Mutating a nanobody against a Tat pathway signal protein from Bauldia

The target is a Bauldia Tat pathway signal protein, or possibly one domain of it: MPQSDRRHWLRATPALFAAGLFATAAPASAQPSDAVYALATRLGNIMERCWFAGSDPTFGPYVYSPEPNATGGPRILVVPRATPDGRPVLVIEILEGNGKPRVNVYGPLASGPAADRIGRDLRRWLDGRDACA

The starting binder is a nanobody (VHH): QVQLVESGGGLVQAGGSLRLSCAASRSILSLPLMGWYRQAPGKQRELVADITSSGSTYYADSVKGRFTIARDNAKNTAYLQMNSLKPEDTAVYYCNALSNFNFLETLWGQGTQVTVSS

Predicted structure:
Amino acid sequence: MPQSDRRHWLRATPALFAAGLFATAAPASAQPSDAVYALATRLGNIMERCWFAGSDPTFGPYVYSPEPNATGGPRILVVPRATPDGRPVLVIEILEGNGKPRVNVYGPLASGPAADRIGRDLRRWLDGRDACA
Amino acid sequence: QVQLVESGGGLVQAGGSLRLSCAASRSILSLPLMGWYRQAPGKQRELVADITSSGSTYYADSVKGRFTIARDNAKNTAYLQMNSLKPEDTAVYYCNALSNFNFLETLWGQGTQVTVSS
Repeated sequence: MPQSDRRHWLRATPALFAAGLFATAAPASAQPSDAVYALATRLGNIMERCWFAGSDPTFGPYVYSPEPNATGGPRILVVPRATPDGRPVLVIEILEGNGKPRVNVYGPLASGPAADRIGRDLRRWLDGRDACA
Repeated sequence: QVQLVESGGGLVQAGGSLRLSCAASRSILSLPLMGWYRQAPGKQRELVADITSSGSTYYADSVKGRFTIARDNAKNTAYLQMNSLKPEDTAVYYCNALSNFNFLETLWGQGTQVTVSS
């Protein structure tokens, strides 16, 4: 019985039942820090400008789809233009980790023909340089 | 915690050659991108060369034709062969990598001095 306390006592119980009451499940709903949202906003703006604002043929088949309020924290999706409600081809999650924001990147676009471009762009942006090249 | 271990710097006369090495402390990690920056006194750090895990290379215009970057993916080690060195190549050379082990992050080596005497 990991978490629910003993509800057999329907009457006003005078004591909070301390035994077993601290199910130390991970905090389910801690708000991401301002630093996580700041990094998500910065990366999203750079990606939109560099990959999607022009006519870059590498990203032409895709659209930018930010999710600032996703469960588990902000993320940025790249989805096919033809099926924007479909499965994303790239996911960038910004997470809380070790006292600073951390970035997680996955999806088939990260290992396909655009992988080298994506890697070089992300390295540059994570080094604090916002240029598209 | 992954660290980059650099070696191979030193003093060389103009026209000479040096080979830099940069190895990740854990050879099984995925490093999509490895390369070198350099910084001369009073100048901004500049990207010299990099190489992706697929073997795609980049060179700064100032080193094209003289420098060659290569990597051994099994060892997570990159090599920078520097030929026809000029006094203008004198700098601290910093290995850099993009790691995607737990999270996407950039890693930096401690730097190694390269000095090219005229």

Residues are numbered sequentially along each chain, not by an antibody scheme. Every structure and outcome here is a computed view of the interface, and none is a laboratory measurement.

The site spans a target helix, which presents the charged Asp116, Arg120, Arg123 and Asp127, and neighbouring strands. Target Val103 and Val105 on a strand and Leu122 and Leu126 on the helix form a hydrophobic patch. The binder's CDR1 and CDR2 loops meet the helix, while CDR3 reaches both helix and strands.

In round 1, the Phe103Gln variant, modelled with the target, is seemingly a far weaker binder than the starting design. In CDR3, Phe103 rests against target Leu95, Arg102 and Val103. Polar glutamine probably cannot replace that ring's packing, though the variant has no reliable pose to confirm this.

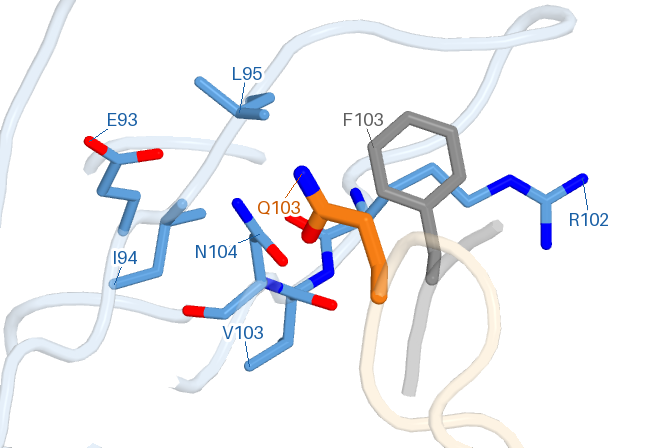
Phe103Gln overlaid on the earlier pose, with the old side chain gray, the new one orange, and target residues including Leu95, Arg102 and Val103 blue. Here and below, any dashes link polar atoms that lie close in one sampled model; some don't hold up in repeat predictions, and the text doesn't count them.

Round 2 compares Leu104Arg/Glu105Pro with the starting design, and the predicted better binder is by far the starting design. Binder Leu104 fills the hydrophobic patch and pairs its backbone with target Val103, while its CDR3 neighbour Glu105 forms a salt bridge with target Arg102. The variant cannot be placed confidently. A charge in the patch, a lost salt bridge or proline's rigidity could each be responsible.

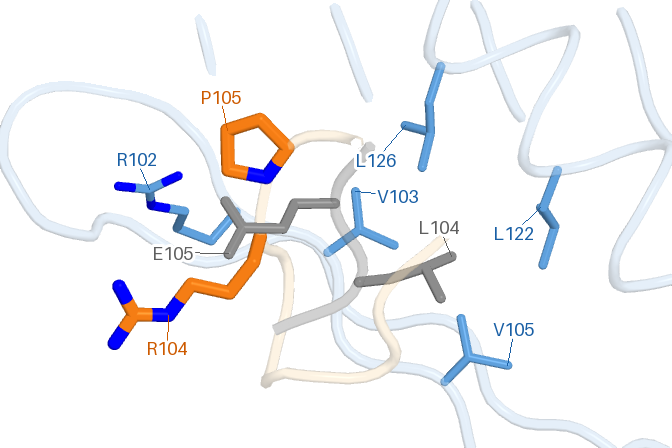
Leu104Arg/Glu105Pro overlaid on the earlier pose, near target Arg102, Val103 and Leu122.

In round 3, predicted affinity after Thr52Tyr is greatly reduced. Thr52 in CDR2 lies against target Asp116 and hydrogen-bonds to it. No dependable pose emerges with tyrosine, which may hold its hydroxyl too far out for that bond.

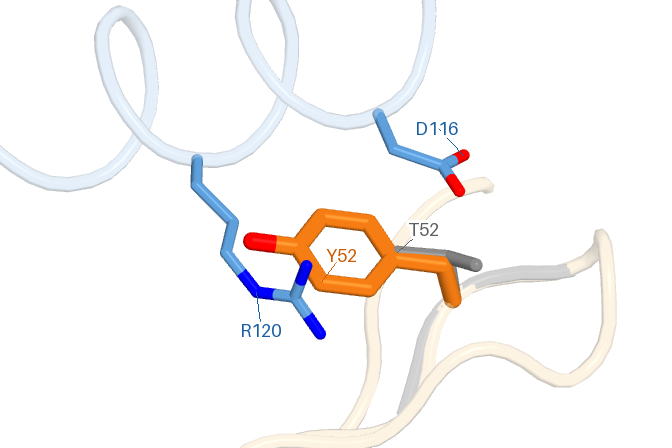
Thr52Tyr overlaid on the earlier pose, near target Asp116 and Arg120.

Should the binder carry Leu104Arg alone, as in round 4, its affinity is expected to fall steeply. The pose is again uncertain, so the damage does not require proline. Arginine's charge probably sits badly among the target valines and leucines that surround the original side chain.

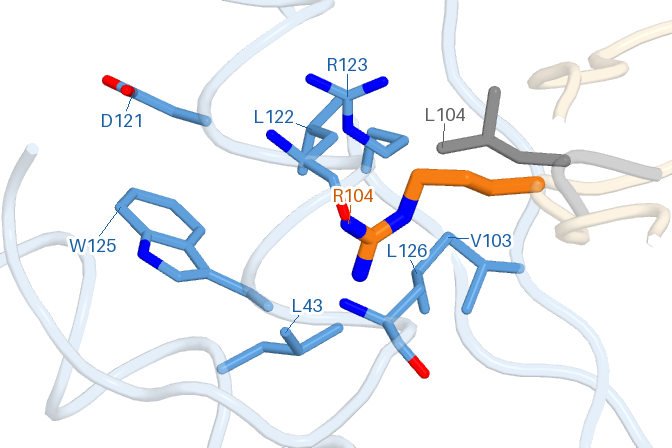
Leu104Arg overlaid on the earlier pose, near target Val103, Leu122 and Leu126.

The Leu98Trp variant of round 5 is modelled as a much weaker binder. Leu98 in CDR3 fits against target Gly119 and Arg123. Glycine lets it approach the helix closely, and tryptophan may be too bulky for that fit, although its own contacts are unresolved.

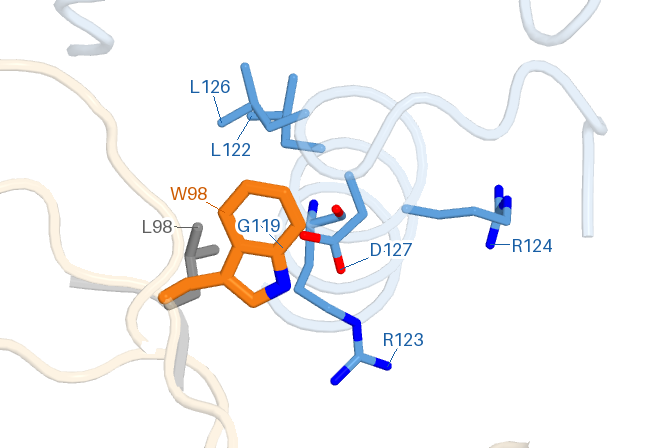
Leu98Trp overlaid on the earlier pose, near target Gly119 and Arg123.

Between Ser56Lys and the best design so far, the round 6 prediction strongly favors the latter. Ser56 in CDR2 hydrogen-bonds to target Arg120 through both backbone and side chain. Lysine yields no trustworthy pose, plausibly because it removes the hydroxyl and brings two positive charges together.

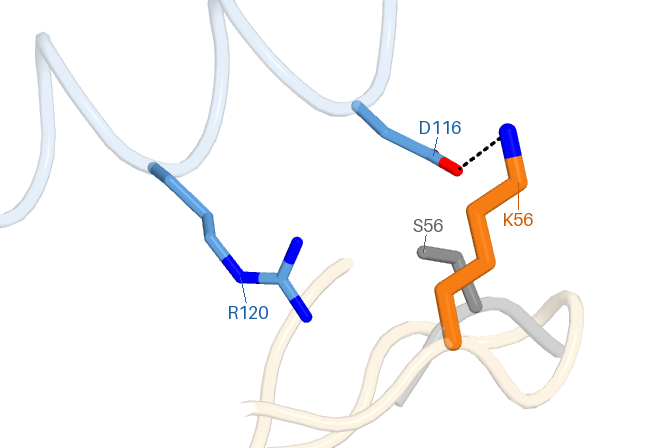
Ser56Lys with target Asp116 and Arg120.

In round 7, computed affinity after Asn96Arg is sharply reduced. Asn96 in CDR3 only grazes target Arg123 and Asp127, so lost contacts do not explain the result, and the new pose is uncertain. Crowding or repulsion by target Arg123 is possible.

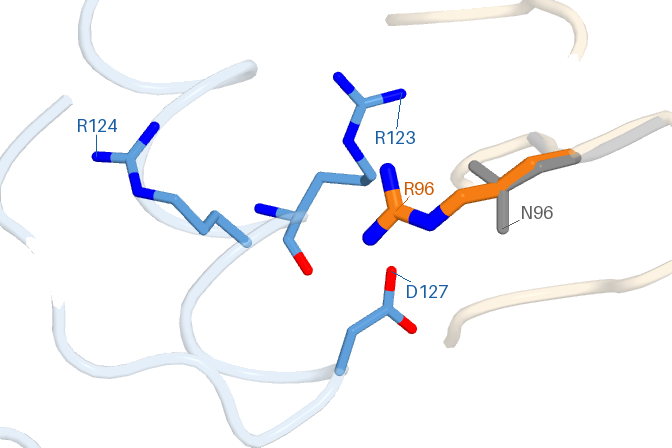
Asn96Arg overlaid on the earlier pose, near target Arg123 and Asp127.

If the binder takes Leu104Gly in round 8, its affinity is predicted to drop a long way. Glycine leaves nothing to fill the target's hydrophobic patch, and no clear pose is found. Together with round 4, this suggests that the position needs nonpolar bulk as well as an absence of charge.

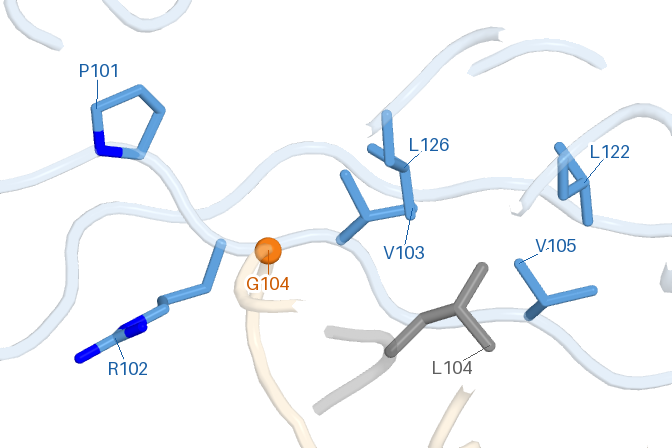
Leu104Gly overlaid on the earlier pose, near target Val103, Val105, Leu122 and Leu126.

In round 9, the modelled Thr106His variant appears to bind far more weakly. Thr106 in CDR3 touches target Arg123 and Asp127 and hydrogen-bonds to the latter. Histidine's contacts cannot be assigned reliably, but its ring may be too large here.

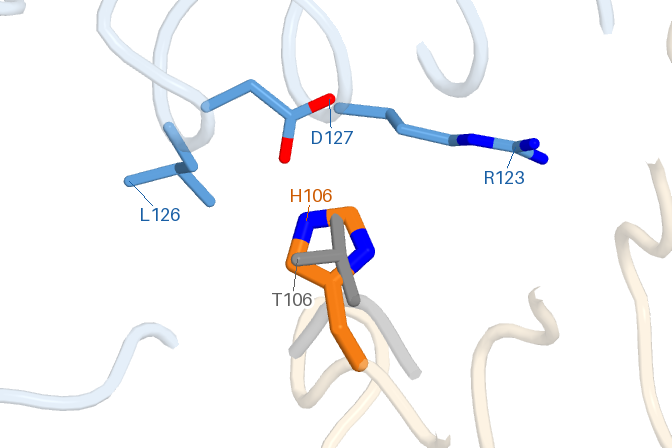
Thr106His with target Arg123, Leu126 and Asp127.

Of the Ile51Val/Ser56Leu variant in round 10 and the best design so far, the latter is predicted to bind much better. In CDR2, Ile51 makes only marginal contact with target Arg120, whereas Ser56 hydrogen-bonds to it. Losing the serine hydroxyl, as in round 6, is a plausible cause, but the pose is unreliable and neither mutation is tested alone.

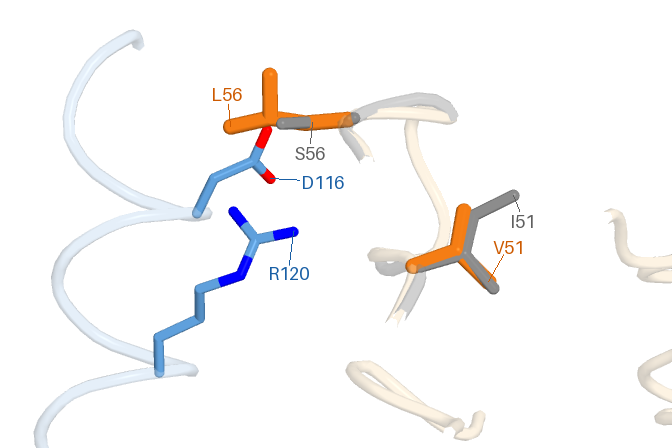
Ile51Val/Ser56Leu overlaid on the earlier pose, near target Asp116 and Arg120.

After Phe103His/Thr106Tyr in round 11, predicted affinity is much lower. Histidine offers the target strands a more polar ring, and tyrosine puts bulk where threonine meets target Arg123 and Asp127. Either could account for the lack of a convincing pose.

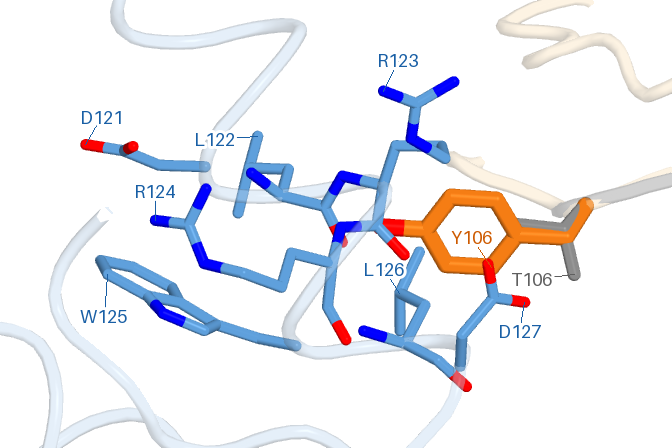
Thr106Tyr overlaid on the earlier pose, near target Arg123, Leu126 and Asp127.

Should the binder carry Thr52Asn/Phe103Val, as in round 12, its affinity is expected to fall heavily. Asparagine may disturb the hydrogen bond to target Asp116, and valine may be too short to cover target Leu95, Arg102 and Val103. The effects cannot be separated, and the pose is doubtful. The starting design remains the best design so far.

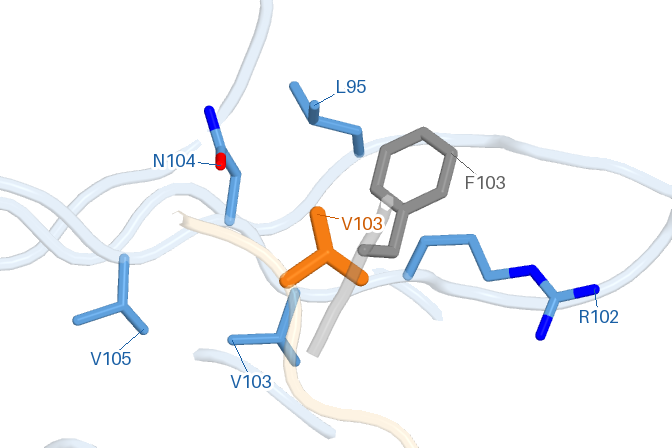
Phe103Val overlaid on the earlier pose, near target Leu95, Arg102 and Val103.

In round 13, the Asn96Gln variant, modelled with the target, is seemingly a stronger binder. Where asparagine scarcely reaches target Arg123 and Asp127, glutamine hydrogen-bonds to both and leans on the arginine. One extra methylene probably brings the neutral amide into range without the size and charge tried in round 7. The mutation is carried forward.

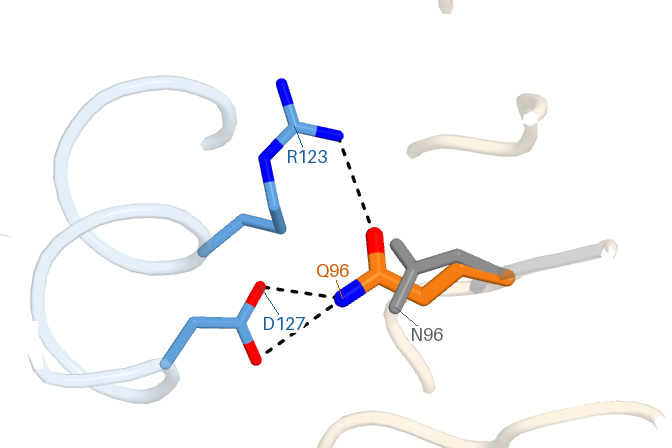
Asn96Gln with target Arg123 and Asp127.

Round 14 compares Tyr58Glu/Thr106Asn with the best design so far, and the predicted better binder is the variant. In CDR2, Tyr58 hardly meets target Arg120, whereas Glu58 lies against it and forms a salt bridge. Binder Asn106 stays against target Arg123 and hydrogen-bonds to its backbone, giving up threonine's contacts with target Asp127. Binder Gln96 also loses its bond to that aspartate, while binder Asp50 picks up packing against target Arg123. Charge pairing may drive the gain, but neither mutation is isolated. Both are kept.

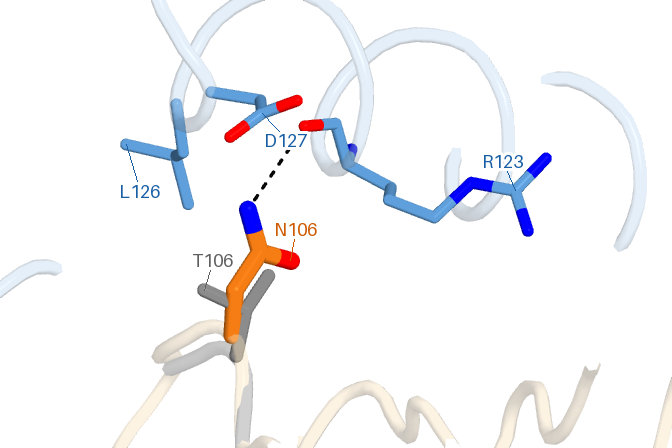
Thr106Asn with target Arg123, Leu126 and Asp127.

In round 15, predicted affinity after Leu33Ile is improved. This CDR1 residue keeps its packing against target Arg120 and Arg123 and adds Gly119, so isoleucine's branching may fit the helix better. Elsewhere, binder framework Arg45 gains a salt bridge to target Asp127. Two contacts seen in the starting design also return: binder Phe103 with target Val103, and binder Glu105 with target Arg102. The mutation is retained.

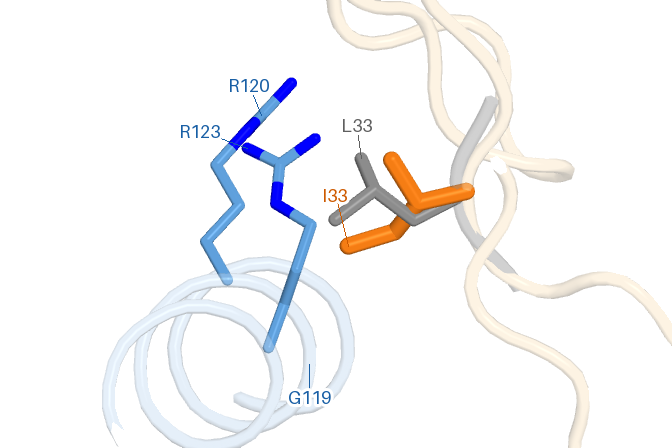
Leu33Ile with target Gly119, Arg120 and Arg123.

If the binder takes Glu58Trp in round 16, its affinity is expected to fall. Tryptophan only brushes target Arg120, losing glutamate's packing and salt bridge, and binder Phe103 loses its packing against target Val103. An acid thus seems to suit position 58 better than an aromatic ring, and Glu58 stays.

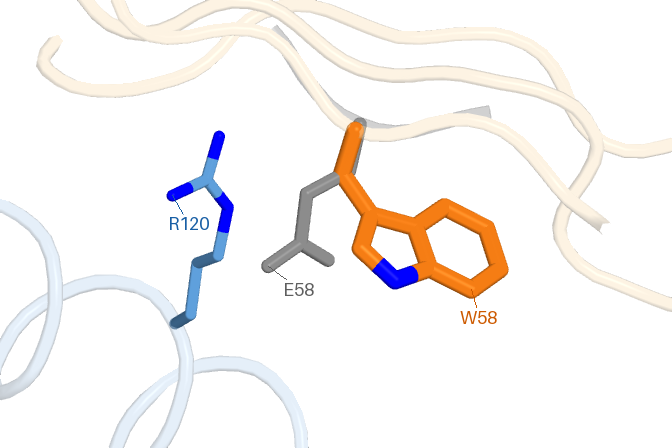
Glu58Trp with target Arg120.

The best design overall carries Leu33Ile/Tyr58Glu/Asn96Gln/Thr106Asn, has a confidently modelled interface, and is predicted to bind far better than the starting design. Its sequence is: QVQLVESGGGLVQAGGSLRLSCAASRSILSLPIMGWYRQAPGKQRELVADITSSGSTEYADSVKGRFTIARDNAKNTAYLQMNSLKPEDTAVYYCQALSNFNFLENLWGQGTQVTVSS

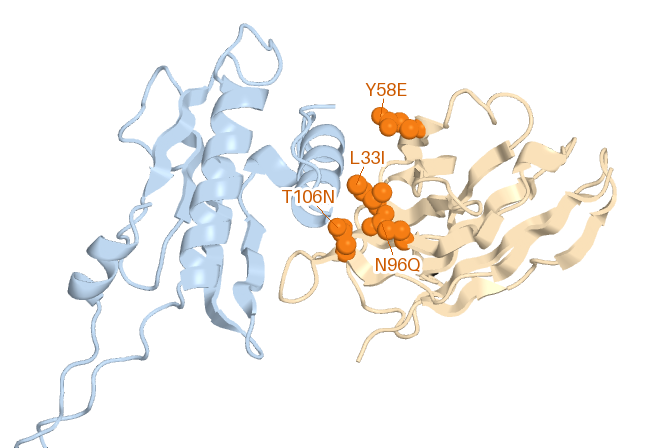
The final complex, with the target pale blue, the binder pale orange, and side chains that differ from the start as orange spheres.

The predictions favor a binder that meets the target's charged helix with acids and compact polar groups. Binder Asp50 pairs with target Arg120 and Arg123, and binder Ser56 and Glu58 also engage Arg120. Binder Thr52 and Ser54 offer hydroxyls to target Asp116, while binder Gln96 and Asn106 offer neutral amides to target Arg123. Framework Arg45 and Tyr37 reach target Asp127 and Arg129, respectively.

They also favor closely fitted nonpolar side chains: binder Ile33 and Leu98 over target Gly119, binder Leu104 in the hydrophobic patch, and binder Phe103 on the strands, beside the salt bridge from binder Glu105 to target Arg102. On the binder, they disfavor positive charge at 56, 96 and 104, bulky rings at 52, 58, 98 and 106, and loss of hydrophobic bulk at 103 or 104.